# Designing a minibinder for a Suessiales glutathione transferase

The target is a glutathione transferase from Suessiales, or possibly one domain of it. Its site spans helices, strands and loops, mixing aromatic and aliphatic side chains with charged ones.

Target sequence: MGNSSCFSFLQRPSKITTGYWDFRGLGAPMRMMCTFAKVPWEDVKYSVKQKAQGSWIAPEWELDQRPHLRQQNPLVQLPYVINHSTGEVIAQSSAVYLYLGRILGLGGATHQEQMANEQVLFYLYGMWMEIRDLVYPSYTSRTEESFRSSLDNHFSGVSAHYEKLEAWLRRKDAPFFASSRPCTADFHVWEMLDQQECMARAYGFASPLEDHACLKAFYQRFRELPELEPYFASGDYSLPMNNKMAFYK

Starting binder, 71 residues: PRKVNIDPSNPDDVEAIFREQYELPDEEDEDDDEDEKQYKRDVRIISDILLEGDILGIDPKGEVRAFMASQ

Predicted complex (target, then binder):
């Protein structure tokens, strides 16, 4: 009598709330996991609004909801998740993803699968930071031209990442990064692959997946998961890749 | 002259800066003296740094402190 299901670790929540900005970004893996698991959930989206040219405001987050949630979790930030069955408010994107994986049965069934899931997830956060630093003006000014001129170097670096992810999949000899079934990290990997594919197409670069057969097969396989059909048909998939001030959205 | 001097690690100071910036008019008030105009510009810049940190999920405190020190 073995427990063969990711559902074996925790009670399924009766309802959860997820919160993020109104773009894909770090919210998309979260939204995909909730859709995949068919948990009753509500997704709250926050907008930035332009106040003066070059300035932005986000009153619903910064002045309304964040001060309220901070009373329960002093580390609260976007994205967050609220488990209404427990009252827990979880913040910090990697912690949110791991938490969702645990409560939705997407965290891996064995120690080996859990460690693989965590390693890939944290590797992908580094890839997210590279996209963030490319497409957003960080704390330094960056022009549209400066962004455009960086794209050649960016896609060269993407190729190096994809060689490692390809080698991981070949060694794993499995359809997903941690298991024979989707786990937390796969949702973040897929989102990062899709952002690169869409950006490459938008700016006239060759697909970064072209020379990476296993990774390309994973990209197609994940996209075709029946549990995600509602997500890919939804307005959540149609959201911008990045926020309103990004050079590529 | 009045200067912005907040602790960006203090959530109450951060909330106060957002509240102040969000209430500023889009255009500068011609009746303000130059020190008050500069104060309001600094409020806007600090609020922009803080909000960008929240959007990107990065720590804005060092840049806020560096900006305040440069004023």
């Amino acid at each position: 009598m073995g427990n063969s299901s990711c559902f074996s670790f925790l009670q399924r929540p009766s309802k959860i709330t997820t919160g993020y900005w109104d773009f894909r970004g770090l919210g998309a893996p979260m939204r995909m996991m909730c859709t995949f698991a068919k948990v009753p959930w509500e997704d709250v989206k926050y907008s930035v609004k332009q106040k003066a040219q070059g300035s932005w405001i986000a009153p619903e987050w910064e002045l309304d909801q964040r001060p309220h949630l901070r009373q329960q979790n002093p580390l609260v930030q976007l994205p967050y998740v609220i488990n209404h069955s427990t009252g827990e408010v979880i913040a910090q994107s990697s912690a949110v993803y791991l938490y969702l994986g645990r409560i939705l049965g997407l965290g891996g069934a064995t120690h080996q699968e859990q460690m693989a899931n965590e390693q890939v997830l944290f590797y992908l956060y580094g890839m997210w930071m590279e996209i963030r630093d490319l497409v957003y003006p960080s704390y330094t000014s960056r022009t549209e031209e400066s962004f455009r001129s960086s794209l050649d170097n960016h896609f060269s670096g993407v190729s190096a990442h994809y060689e490692k992810l390809e080698a991981w999949l070949r060694r794993k000899d499995a359809p997903f990064f941690a298991s024979s079934r989707p786990c937390t990290a796969d949702f973040h990997v897929w989102e990062m692959l899709d952002q690169q594919e869409c950006m490459a197409r938008a700016y006239g670069f060759a697909s970064p997946l072209e020379d990476h057969a296993c990774l390309k097969a994973f990209y197609q396989r994940f996209r075709e998961l029946p549990e995600l059909e509602p997500y890919f048909a939804s307005g959540d998939y149609s959201l911008p890749m990045n926020n309103k001030m990004a050079f590529y959205k | 002259p009045r200067k912005v001097n907040i602790d960006p690690s203090n959530p109450d100071d951060v909330e106060a800066i957002f509240r102040e910036q969000y209430e500023l008019p889009d255009e500068e008030d011609e009746d303000d003296d130059e020190d008050e105009k500069q104060y309001k510009r600094d409020v806007r810049i600090i609020s922009d740094i803080l909000l960008e940190g929240d959007i990107l999920g990065i720590d804005p405190k060092g840049e806020v402190r560096a900006f305040m020190a440069s004023q």

Every structure here, and every gain, loss or lack of effect, is a computational estimate rather than a measurement. Each mutant is built on the running best and compared with it; at first, that is the starting binder.

## D54L + I55V + E63I

Binder Asp54 forms a salt bridge with target Arg66, Ile55 packs against target Trp21, Val48, Asn243 and Met245, and Glu63 grazes target Tyr139. What do aliphatic replacements do?

Computed binding goes down sharply. Leu54 touches Arg66 without pairing charges, Val55 misses Val48, and Ile63 has no stable contact. Lost charge pairing and looser packing may both contribute.

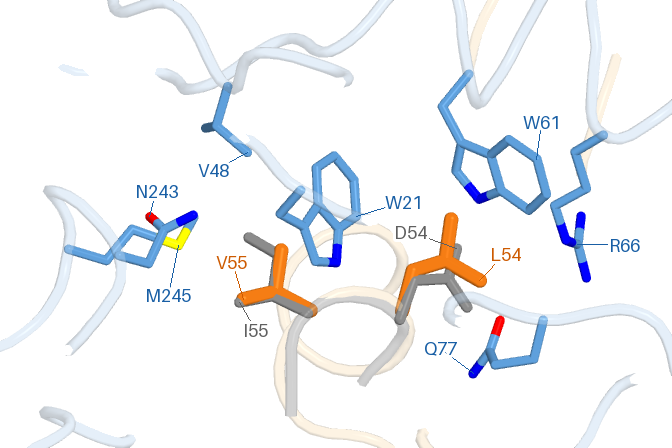
I55V and D54L near target Trp21, Val48 and Arg66, with old side chains gray, new ones orange and target residues blue. Each close-up shows one of several predicted models, with close polar atoms joined by dashes; the text goes by what most predictions agree on, which may be fewer bonds.

## D48P + I55V

Binder Asp48 hydrogen-bonds to target Ser55, while Ile55 fills the pocket by target Trp21. How do proline and valine fare?

The pair is predicted to be very damaging, and no reliable binding arrangement emerges. Proline lacks a backbone NH and may disrupt the second helix.

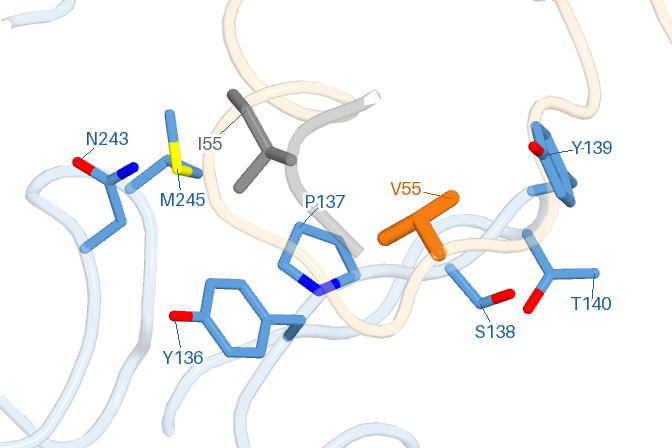
I55V overlaid on the earlier design's pose, near target Tyr136, Asn243 and Met245.

## R44H + I55A

Binder Arg44 only brushes target Ser55. What if it becomes histidine while the pocket residue Ile55 shrinks to alanine?

This is predicted to weaken binding greatly. His44 rests on Ser55, and Ala55 meets target Tyr20, Phe23 and Tyr136 instead of isoleucine's partners. A methyl group probably leaves the pocket underfilled.

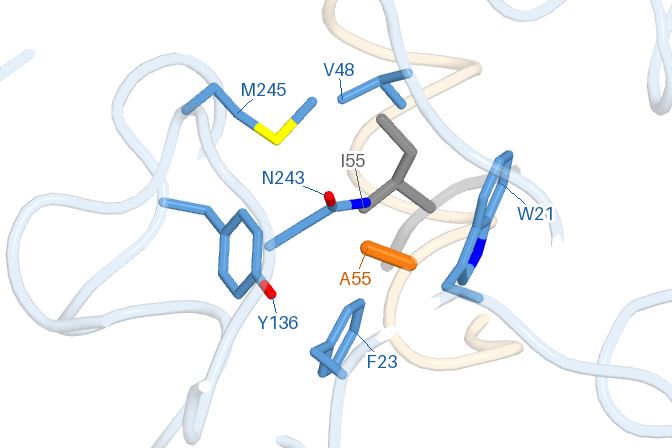
I55A with target Trp21, Phe23, Val48 and Tyr136.

## F18S + I49L + E52D

Binder Phe18 lies against target Glu62 and Leu63, Glu52 touches target Ser138, and Ile49 has no stable partner. What happens when all three change?

The binder shifts position, and computed binding falls steeply. Ser18 hardly reaches the target, Leu49 stays unengaged, and Asp52 meets target Tyr139. Losing the ring's nonpolar surface is one plausible cause.

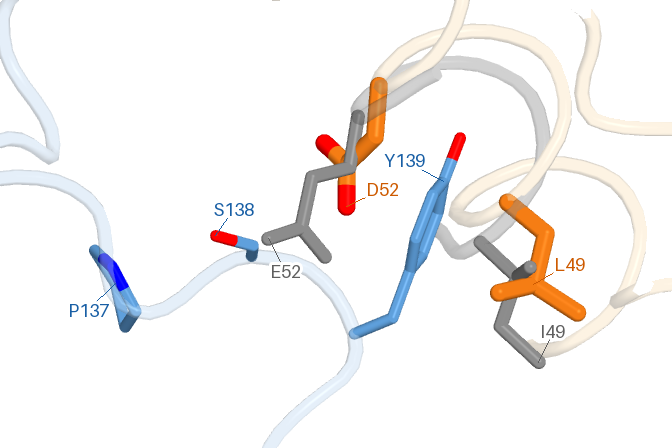
E52D and I49L beside target Pro137, Ser138 and Tyr139.

## Y22W + P60E

Binder Tyr22 nestles against target Ile57, Ala58, Pro59 and Leu63, and hydrogen-bonds to the Ala58 backbone. Pro60 has no lasting contact. How do tryptophan and glutamate compare?

They are predicted to be highly damaging, leaving the binder's placement uncertain. Tryptophan lacks tyrosine's hydroxyl, and losing proline might alter the third helix.

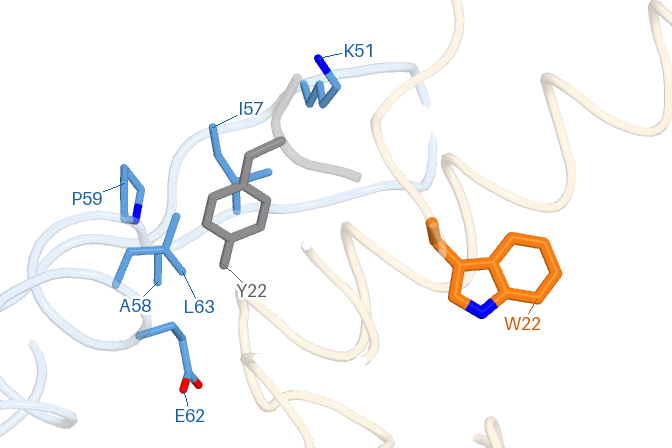
Y22W overlaid on the earlier design's pose, near target Ile57, Ala58, Pro59 and Leu63.

## I55Q + D59E

Binder Ile55 sits among target Trp21, Val48 and Met245, while Asp59 has no regular partner. What follows from glutamine and glutamate here?

Computed binding drops a long way, with no dependable model of the complex. Burying a polar amide among nonpolar groups is probably costly.

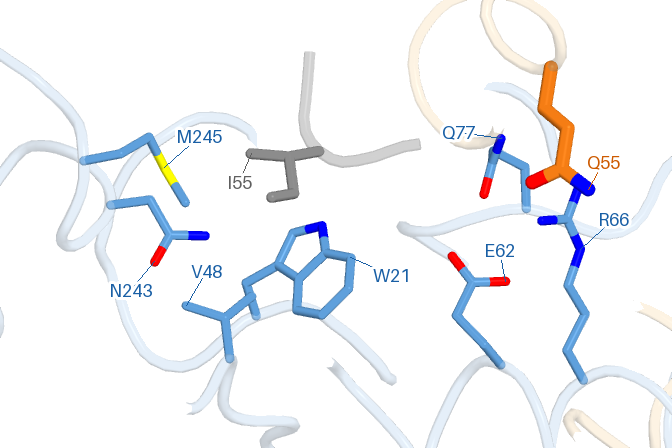
I55Q overlaid on the earlier design's pose, near target Trp21, Val48 and Met245.

## D48V + E52H

Binder Asp48 bonds to target Ser55, and Glu52 touches target Ser138. What comes of removing both charges?

The mutant is predicted to weaken binding severely and has no trustworthy docked position. Valine cannot form aspartate's side-chain hydrogen bond and suits helices poorly, though histidine may also contribute.

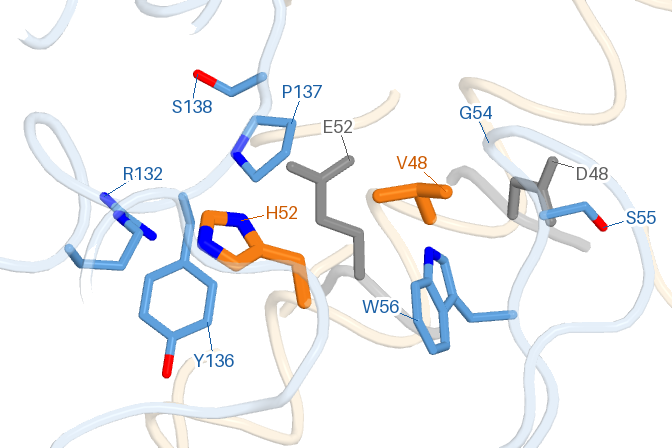
E52H and D48V with target Ser55, Trp56, Tyr136 and Ser138.

## Y22W + D54Q

Binder Tyr22 bonds to the backbone of target Ala58. Asp54 pairs with target Arg66 but lies near the like-charged target Glu62. How do a larger ring and a neutral amide perform?

Computed binding is much lower. Trp22 keeps most of the packing but loses Ala58, while Gln54 trades the salt bridge for a hydrogen bond. Escaping Glu62's repulsion apparently does not offset the losses.

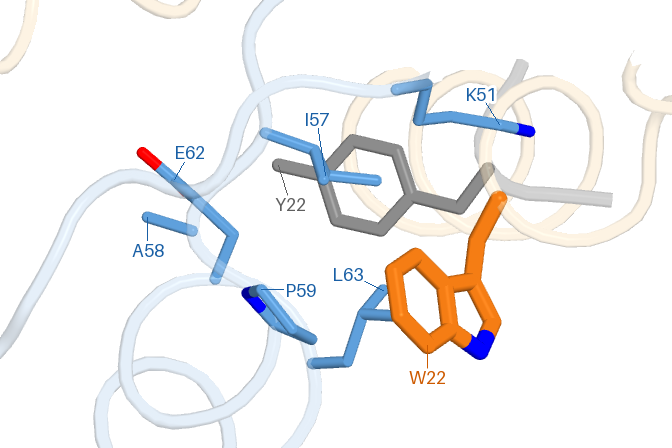
Y22W among target Lys51, Ile57, Ala58, Pro59 and Leu63.

## P11Q + D26Q + D54Y

Binder Pro11 rests on target Arg70, while Asp26 and Asp54 form salt bridges with target Lys51 and Arg66. What do neutral polar replacements bring?

They are predicted to be strongly damaging. Gln11 and Tyr54 hydrogen-bond to Arg66, and Gln26 to the Lys51 backbone. These bonds seem poor substitutes for charge pairing.

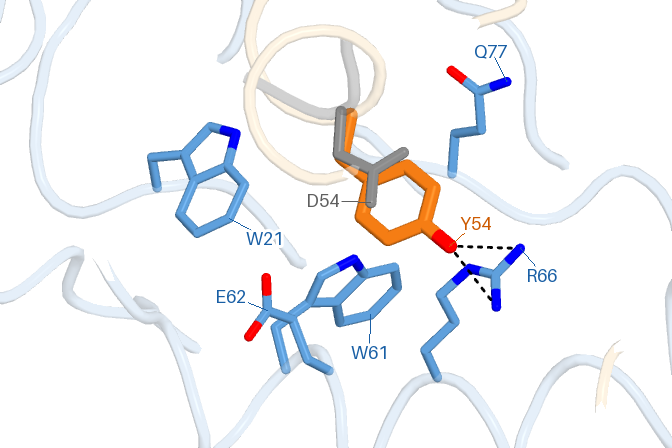
D54Y near target Trp61, Glu62 and Arg66.

## I55Y + D59K

Binder Ile55 packs between target Trp21 and Met245, and Asp59 has no fixed contact. What do a ring and a charge reversal do?

Computed binding plunges, and the complex cannot be modelled with confidence. Tyrosine may be too bulky for the pocket, although lysine's effect cannot be separated out.

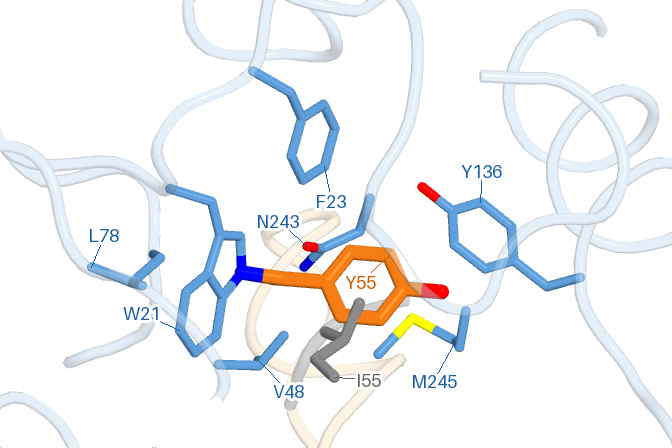
I55Y with target Trp21, Phe23, Val48 and Met245.

## F18L + L51F + E63G

Binder Phe18 covers target Glu62 and Leu63, Leu51 meets target Trp56, Ile57 and Glu62, and Glu63 skims target Tyr139. What if the ring changes places and Glu63 becomes glycine?

This is predicted to weaken binding. Phe51 additionally reaches target Val48 and Met245, but binder Ile55 loses Val48, Leu18 loses Leu63, and Gly63 has no stable contact. The new ring may compete with Ile55 for space.

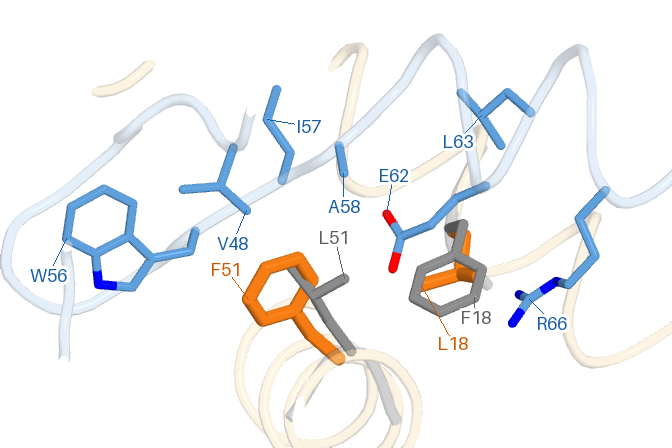
L51F and F18L near target Val48, Trp56, Glu62 and Leu63.

## P11D + Q21L + D48E

Binder Pro11 touches target Arg70, Gln21 lightly contacts the strands around target Ser55, and Asp48 bonds to that serine. How does this trio of changes fare?

Computed binding goes down. Asp11 gains a salt bridge with Arg70 and Leu21 packs on target Ile57, but Glu48 scarcely touches Ser55. The lost hydrogen bond may outweigh the gains.

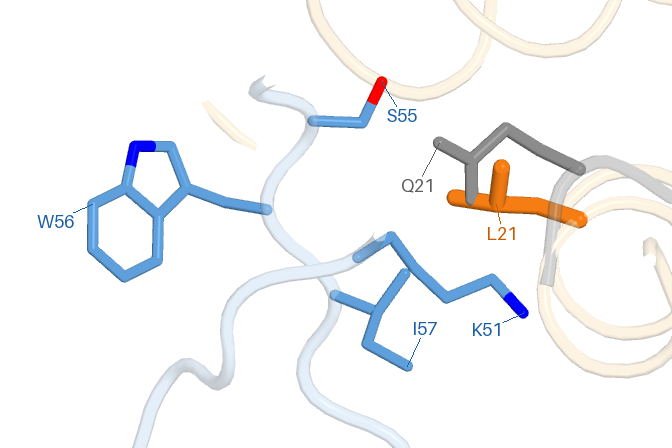
Q21L beside target Lys51, Ser55, Trp56 and Ile57.

## R19D + L56V + P60D

Binder Arg19 leans on target Leu63, Leu56 lies against target Arg132 and Tyr136, and Pro60 has no consistent partner. What do two aspartates and a valine do?

The combination is predicted to be severely damaging, with no convincing bound arrangement. Shorter side chains at 19 and 56 might fall short of their partners.

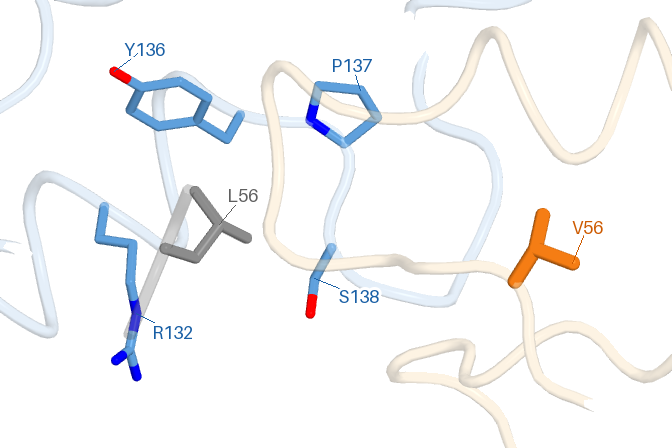
L56V overlaid on the earlier design's pose, near target Arg132 and Tyr136.

## R19K + D54E + E63M

Binder Arg19 contacts target Leu63, Asp54 pairs with target Arg66, and Glu63 grazes target Tyr139. What if the first two keep their charges and the third becomes methionine?

Binding is predicted to weaken. Glu54 retains the salt bridge and bonds to target Trp61, but Lys19 hardly meets Leu63 and Met63 is unengaged. Binder Asp26 and Asp48 also lose their polar bonds, suggesting that geometry matters alongside charge.

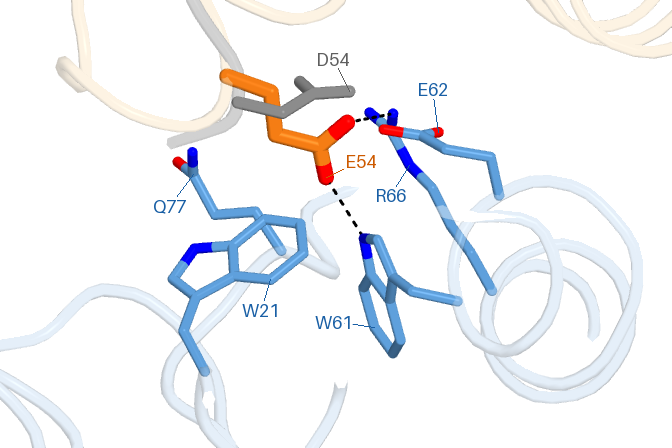
D54E with target Trp61, Glu62 and Arg66.

## E15V + F18L + I55L

Binder Glu15 touches target Pro67 and pairs with Arg70, Phe18 covers target Leu63, and Ile55 occupies the pocket by target Trp21. How do valine and two leucines compare?

Computed binding declines sharply. Val15 loses the salt bridge, Leu18 keeps the ring's partners, and Leu55 misses target Val48 and Asn243. Both the missing charge and leucine's different branching could matter.

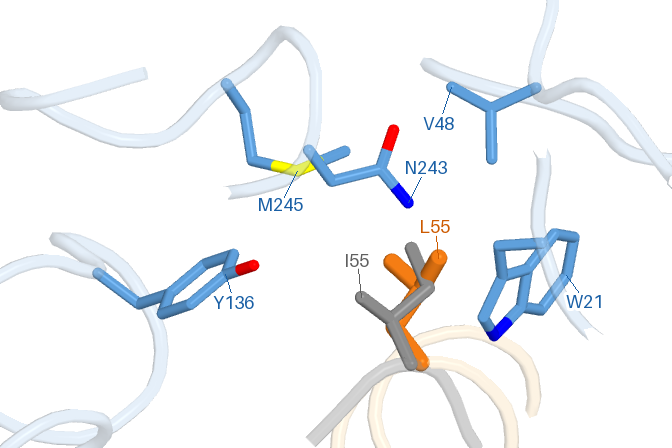
I55L near target Trp21, Val48, Asn243 and Met245.

## P11D + V14T + Q21H

Binder Pro11 rests on target Arg70, Val14 has no stable contact, and Gln21 skims target Lys51 and Ser55. What do these polar replacements do?

They are predicted to be advantageous, and all three enter the running best. Asp11 forms a salt bridge with Arg70, His21 packs on Lys51 and hydrogen-bonds to Ser55, and Thr14 stays unengaged. The new polar bonds probably help, though P11D also appears in an earlier mutant with lower computed binding.

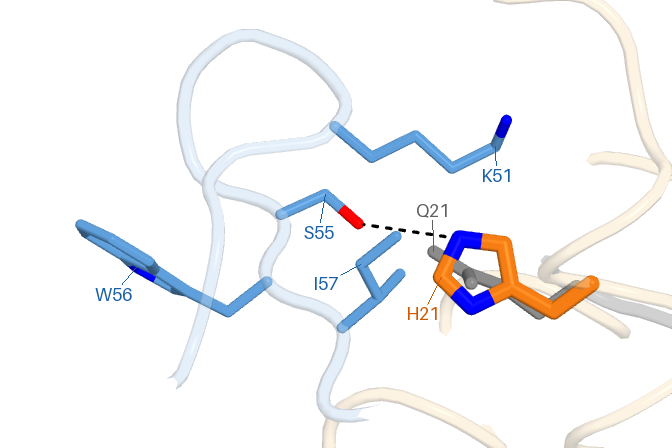
Q21H beside target Lys51, Ser55, Trp56 and Ile57.

## E52L + G53A

In the running best, binder Glu52 only brushes target Pro137, Ser138 and Tyr139, and Gly53 has no steady partner. How do leucine and alanine fare?

Computed binding goes up, and both changes are carried forward. Leu52 packs against target Tyr136, Pro137 and Met245, a nonpolar patch that probably suits it better than glutamate, aspartate or histidine. Ala53 has no lasting contact but may steady the helix. Elsewhere, binder Asp11 gains a salt bridge with target Arg66, Asp26 swaps its salt bridge for a backbone bond to target Gln53, and Ile55 loses Val48 and Met245.

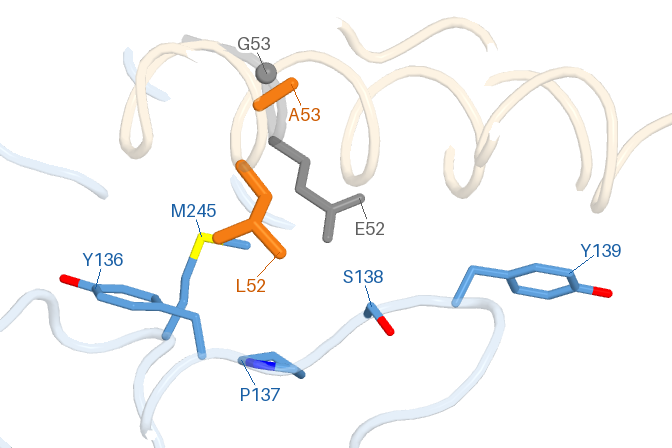
E52L and G53A near target Tyr136, Pro137 and Met245.

## E28L + E63N

Binder Glu28 grazes target Gln53. Glu63 now lies along target Ser138, Tyr139 and Thr140, hydrogen-bonding to the last two. What do leucine and asparagine do?

The pair is predicted to be damaging, so the running best stands. Leu28 has no stable contact, and Asn63 merely rests on Tyr139. The shorter, neutral side chain probably cannot sustain glutamate's hydrogen bonds.

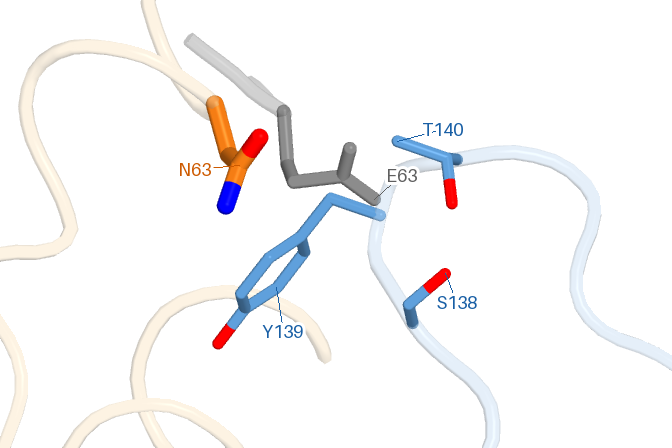
E63N beside target Ser138, Tyr139 and Thr140.

## The final design

The overall best carries P11D + V14T + Q21H + E52L + G53A. It is predicted to bind far better than the starting binder, with a confidently modelled interface.

Final sequence: PRKVNIDPSNDDDTEAIFREHYELPDEEDEDDDEDEKQYKRDVRIISDILLLADILGIDPKGEVRAFMASQ

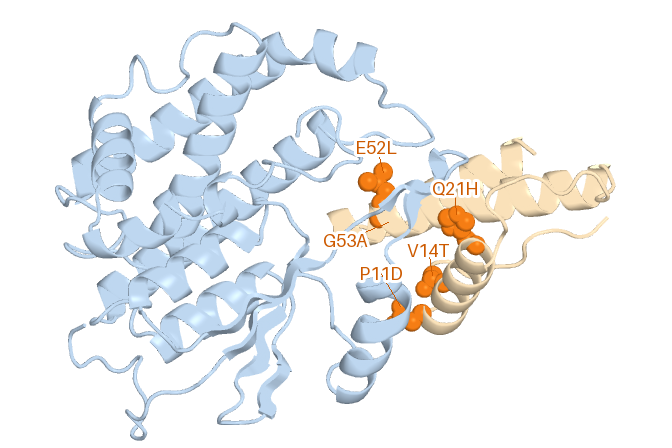
The final complex, with the target pale blue, the binder pale orange and side chains that differ from the start as orange spheres.

## What this target wants

Every mutant combines several changes, so these preferences are inferences.

The predictions favor a nonpolar core on the binder's second helix: Leu51 against target Trp56 and Ile57, Leu52 against Tyr136, Pro137 and Met245, Ile55 against Trp21, Phe23 and Asn243, and Leu56 against Arg132 and Tyr136. On the first helix, they favor Phe18, Arg19 and Tyr22 around target Leu63, with tyrosine also bonding to the Ala58 backbone.

Around that core, they favor acidic binder residues at 11, 12, 15 and 54, facing target Arg66 and Arg70. Binder His21 and Asp48 suit the strand bearing target Ser55 and Trp56, and Glu63 suits the loop at target Tyr139 and Thr140.

The predictions argue against replacing binder Ile55, whether with smaller, larger, polar or differently branched side chains. They also disfavor enlarging Tyr22 or Leu51, removing the Phe18 ring, neutralizing or lengthening Asp48 or Asp54, and shortening Glu63. Extra contacts alone are a poor guide, since several mutants gain some and still lose computed binding.